Client: The target is a bacterial MoaD/ThiS family protein: MARVTLVVPLLLRELLGVPDGTAASFEAESLSEAMPALRRAFPKLAPHVWDETGALRKHVQVYVGEWNVRWSDVPDDVWHDGACVRVAMAVSGG

The starting design is a 64-residue minibinder: SFMENYSRAMLVDLKLEIQKIEYKESEAYYVRSLYYRVIKRSIKNRRFKKAVELLEELQDVLNQ

Predicted complex (target, then binder):
């Protein structure tokens, strides 16, 4: 079980009505449970991150530490207390 | 200042409207549209500092 920090862009904070400077965190047993745990902890965030099929939206990237979950096999040892999960808006190729 | 933020927000609003007319569907267009909606809402509610902050984040996203 690890408690991790959740970082989201200002766009998503404004869409959700979350005040600036509000710390966000959640707990999960493992990396494989991290995304389900995020969905449960922040249900209003989930539709902006995943589409109806459960896949990450094309314009959204999720990082655990420095590892992009879409393009990398994230090592299990990056999942520890104090790890960071970052949601980012992204545009590839301009 | 308040007036500088207001003026910049108005220019962003106009630029995004023009870009919507000119663009086909794309990742950049979609991301701009999401930011545009929230920026326009912030301007309508007179939260001009917030609108500028969102513009700055959008510029960072587009420059990645």
């Amino acid at each position: 079980m690890a408690r991790v920090t959740l970082v989201v862009p200002l766009l998503l904070r404004e869409l959700l009505g979350v005040p600036d400077g509000t710390a966000a965190s959640f707990e999960a047993e493992s990396l494989s449970e991290a995304m389900p745990a995020l969905r449960r902890a922040f249900p209003k965030l989930a539709p902006h991150v995943w589409d109806e099929t459960g896949a990450l939206r094309k314009h959204v990237q999720v990082y655990v530490g420095e590892w992009n979950v879409r393009w990398s096999d994230v090592p299990d040892d990056v999942w520890h207390d104090g790890a960071c999960v970052r949601v980012a808006m992204a545009v590839s190729g301009g | 200042s308040f007036m500088e933020n207001y003026s910049r927000a108005m220019l962003v609003d106009l630029k995004l409207e023009i870009q919507k007319i000119e663009y086909k569907e794309s990742e950049a267009y979609y991301v701009r549209s999401l930011y545009y909606r929230v920026i326009k809402r912030s301007i309508k509610n007179r939260r001009f500092k917030k609108a500028v902050e969102l513009l700055e984040e959008l510029q960072d996203v587009l420059n990645q």

How does it sit?

Consultant: Its second and third helices cover a hydrophobic patch formed by target L10, L11, L15 and M89. At one edge, binder R47 and K50 form salt bridges with target E14. At the other, the start of helix 2 meets target loop residues H59, V91 and S92. All structures and effects here are computed predictions, with no experiment to confirm them.

Client: The first step is V31Y, in helix 2, where valine rests against target H59 and V91. What happens?

Consultant: It is expected to hurt. Tyrosine keeps those partners, adds target V60 and M89, and hydrogen bonds to the backbone of target H48. However, binder Y30 loses target H59, so the ring may crowd its neighbour.

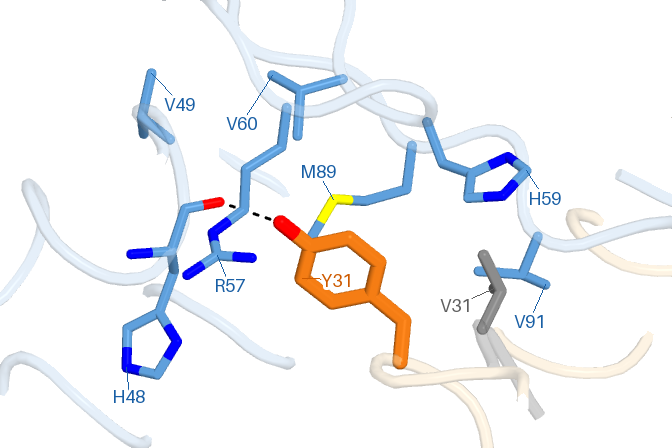
V31Y, with the old side chain gray, the new one orange, and target residues including H48, H59, M89 and V91 blue. Throughout, dashed lines are the polar contacts of just the one model drawn; some don't hold up in repeat predictions, and the text doesn't count them.

Client: What about L54Y, in helix 3? The leucine touches target L10 and E14.

Consultant: Expect it to hurt. Tyrosine contacts target L10 and L11, while binder V38 and K50 lose some packing, suggesting that the extra bulk disturbs a close fit.

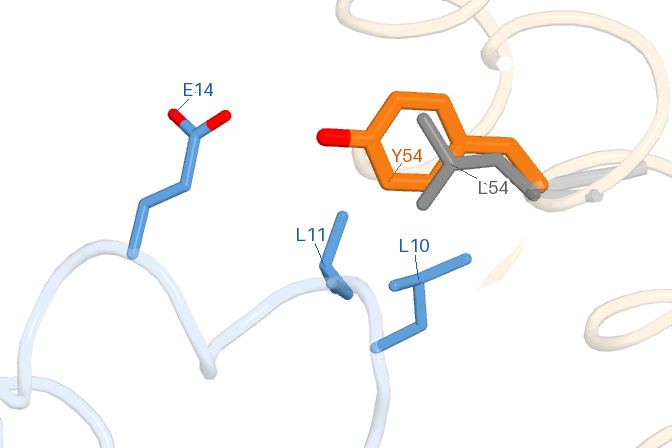
L54Y beside target L10, L11 and E14.

Client: Binder E57, in helix 3, lies against target P9 and L10 and hydrogen bonds to the backbone of target L10 and L11. How does E57W fare?

Consultant: It is expected to hurt badly, leaving no reliably predicted binding arrangement. Glutamate probably caps exposed backbone NH groups where a target helix begins, which tryptophan cannot do.

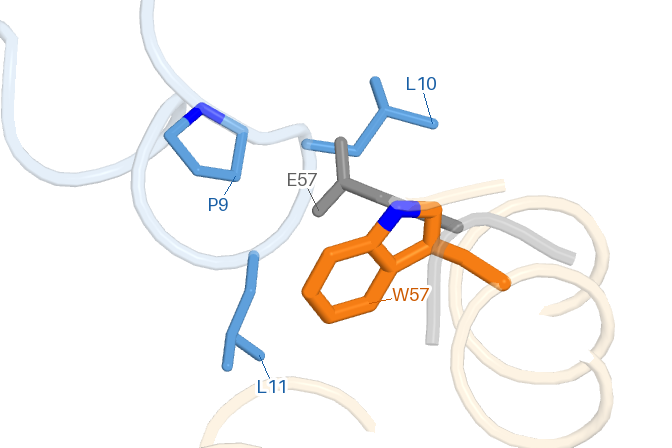
E57W with target P9, L10 and L11.

Client: And E57F, replacing the same backbone-bonding glutamate?

Consultant: This is also expected to hurt severely, and the binder's placement becomes uncertain. A smaller ring still lacks oxygens to accept those hydrogen bonds, which likely explains both results.

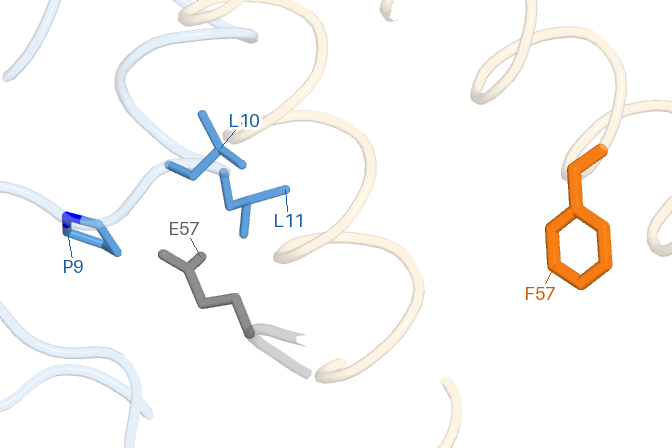
E57F laid onto the earlier pose, near target P9, L10 and L11.

Client: Early in helix 2, binder E27 hydrogen bonds to the backbone of target S92. What does E27P do?

Consultant: In the starting design, it is expected to hurt greatly. No dependable pose emerges to explain why. Proline cannot form that side-chain bond and restricts the backbone, which this sequence may accommodate poorly.

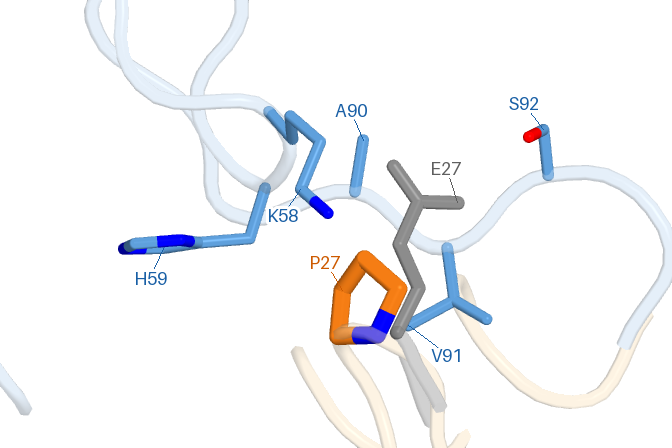
E27P laid onto the earlier pose, near target K58, H59, V91 and S92.

Client: A turn along, binder Y30 leans on target H59. What about Y30E?

Consultant: No real change is expected. Glutamate only grazes that histidine, so the aromatic ring seems dispensable.

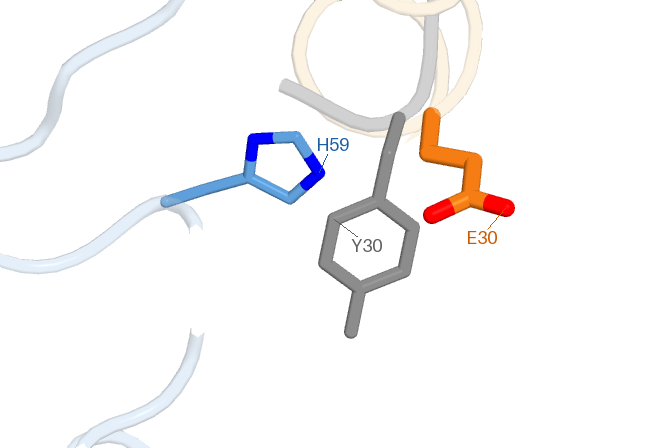
Y30E beside target H59.

Client: Y35L changes a helix 2 residue that contacts target L11 and M89. What is the effect?

Consultant: It is expected to hurt a great deal, and the complex is no longer confidently predicted. Leucine is hydrophobic too, but probably lacks the reach and broad face to span both partners.

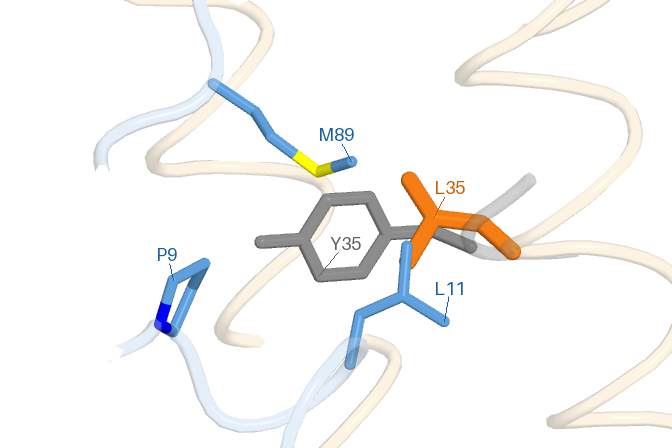
Y35L with target P9, L11 and M89.

Client: Back at binder E27, with its bond to target S92, how does E27W do?

Consultant: It should make little difference. Tryptophan lies against target H59, A90 and S92, and binder L34 gains target L15. The hydrogen bond goes, though, and binder V31 loses target V91, so gains and losses may cancel.

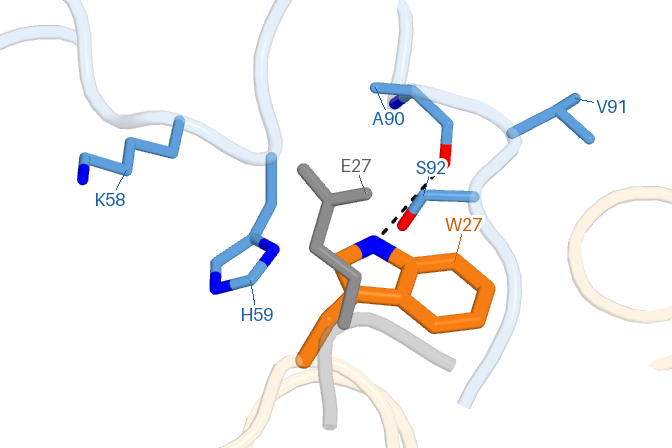
E27W among target H59, A90, V91 and S92.

Client: Binder E25 sits in the loop before helix 2, without lasting target contact. What about E25D?

Consultant: This mutation is expected to help, and the variant becomes the current lead. Aspartate also stays off the target, but binder E27 now reaches target K58. Aspartate often stabilizes the start of a helix, so the benefit may be indirect.

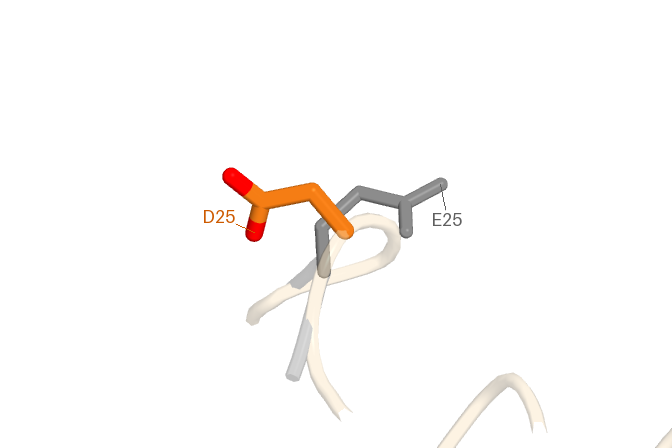
E25D, with the old binder laid onto the new pose and no target residue close enough to draw.

Client: With D25 in place, what does M10K do? That helix 1 methionine has no regular target partner.

Consultant: It is expected to be neutral and is not kept. Lysine finds no partner either, and a lost contact between binder L54 and target L11 appears to matter little.

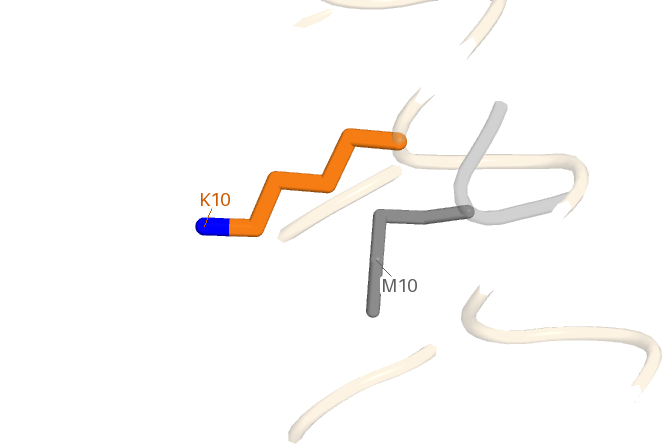
M10K, with the old binder laid onto the new pose and no target residue nearby.

Client: In the current lead, binder E27 touches target K58 and hydrogen bonds to target S92. How does E27P fare here?

Consultant: Here it is expected to help, and it joins D25 in the current lead. Proline nestles against target K58, H59 and V91. Binder V31 gains target M89 and binder L62 gains target V91, while binder V61 loses target A90. Only E25D separates this from the earlier proline variant, so aspartate may arrange the start of the helix in a way that suits a rigid ring.

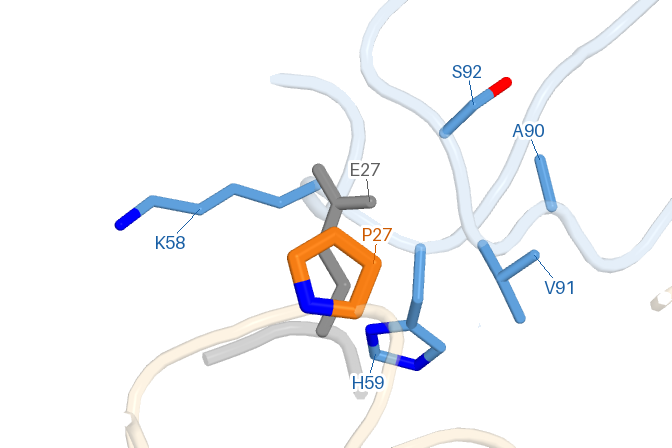
E27P with target K58, H59, V91 and S92.

Client: And M10K on this background, where the methionine still lies off the interface?

Consultant: Again no appreciable effect is expected, so methionine stays. Lysine makes no persistent contact, presumably being too far from the target.

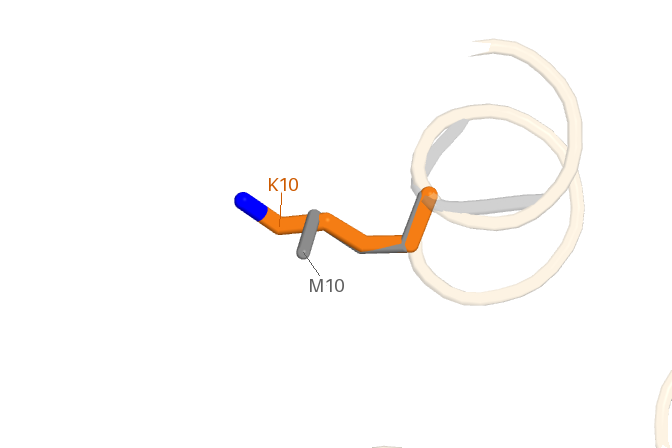
M10K, with no target residue close enough to draw.

Client: Binder Y30 now only brushes target H59. What comes of Y30I?

Consultant: This step is expected to help and is carried into the current lead. Isoleucine makes fuller contact with the histidine. A compact hydrophobic side chain may fit against that ring better than tyrosine or glutamate, although glutamate appears only on the starting background.

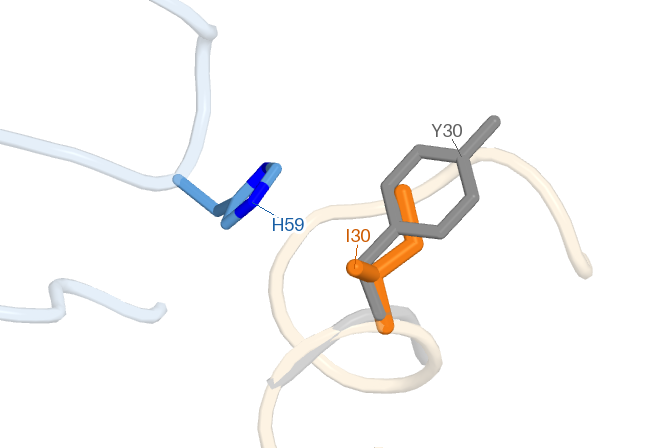
Y30I beside target H59.

Client: What about L34F, in the middle of helix 2, where leucine meets target L11?

Consultant: It is expected to hurt, so leucine remains. Phenylalanine keeps that partner and adds target L12 and H48. Among other shifts, binder V38 loses target E14 and L15, and binder R41 trades its bond to the backbone of target E14 for a salt bridge. The larger ring may push helix 2 out of its seat.

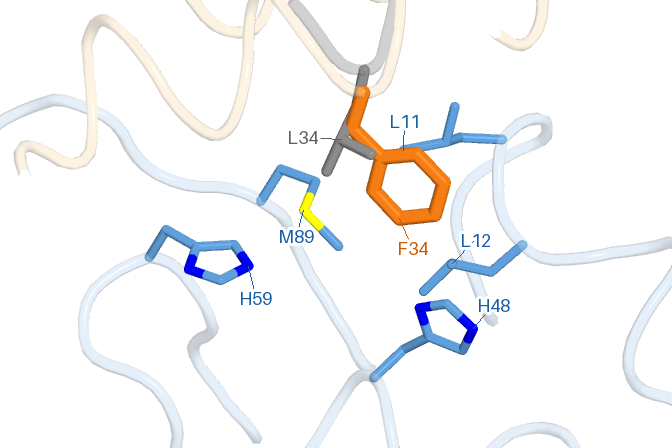
L34F among target L11, L12, H48, H59 and M89.

Client: Further along that helix, binder R41 hydrogen bonds to the backbone of target E14. What does R41K do?

Consultant: The prediction is essentially unchanged, and arginine stays. Lysine holds no consistent contact, which suggests that this bond contributes little.

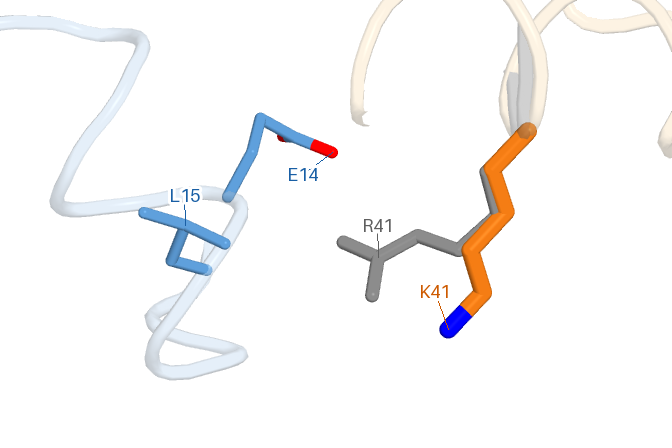
R41K near target E14 and L15.

Client: How about A28S, where the helix 2 alanine just skims target V91?

Consultant: It is expected neither to help nor to hurt, and is not adopted. Serine's contact is equally light. The backbone of binder D25 gains a hydrogen bond to target K58, without evident benefit.

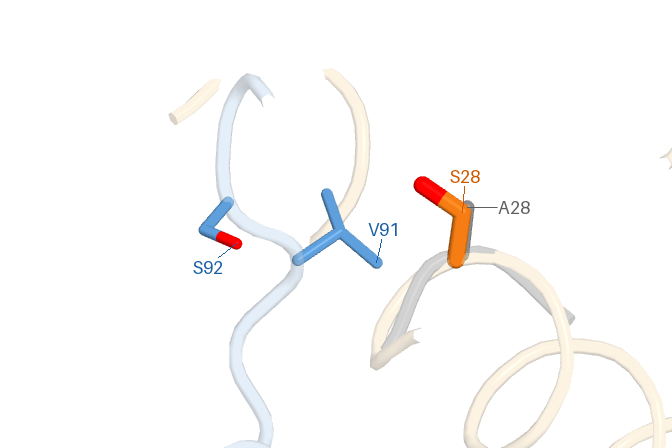
A28S near target V91 and S92.

Client: Near the end of helix 3, binder L62 rests on target V91. What follows from L62N?

Consultant: Little change is expected, so the current lead stands. Asparagine hardly reaches target V91, but binder V61 picks up that contact and the backbone of binder D25 bonds to target K58, perhaps compensating.

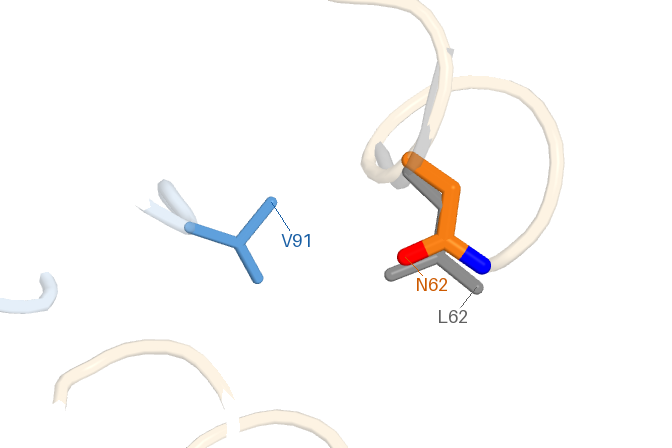
L62N beside target V91.

Client: Which design comes out best overall?

Consultant: The one carrying E25D, E27P and Y30I, which has a confidently modelled interface and is predicted to be far better than the start: SFMENYSRAMLVDLKLEIQKIEYKDSPAYIVRSLYYRVIKRSIKNRRFKKAVELLEELQDVLNQ

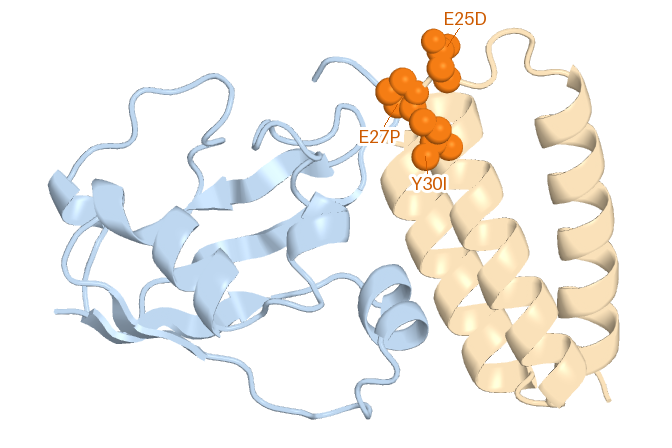
The final complex, with the target pale blue, the binder pale orange, and side chains that differ from the start as orange spheres.

Client: So what does this target want from a binder?

Consultant: The predictions favor glutamate at binder position 57 to meet the backbone of target L10 and L11, and tyrosine at 35 to span target L11 and M89. Around these, they favor modest aliphatic side chains: binder V31, L34 and L54. Binder V38 and the positively charged R47 and K50 surround target E14, though no mutation tests them.

Against target H59 and its neighbours, the preference is for compact nonpolar residues, with isoleucine at binder position 30 and proline at 27, the latter only alongside aspartate at 25. Binder positions 10, 28, 41 and 62 tolerate the substitutions tried. The predictions argue against replacing binder E57 with an aromatic residue, shrinking Y35 to leucine, or putting large rings at 31, 34 or 54, even where those rings reach new partners.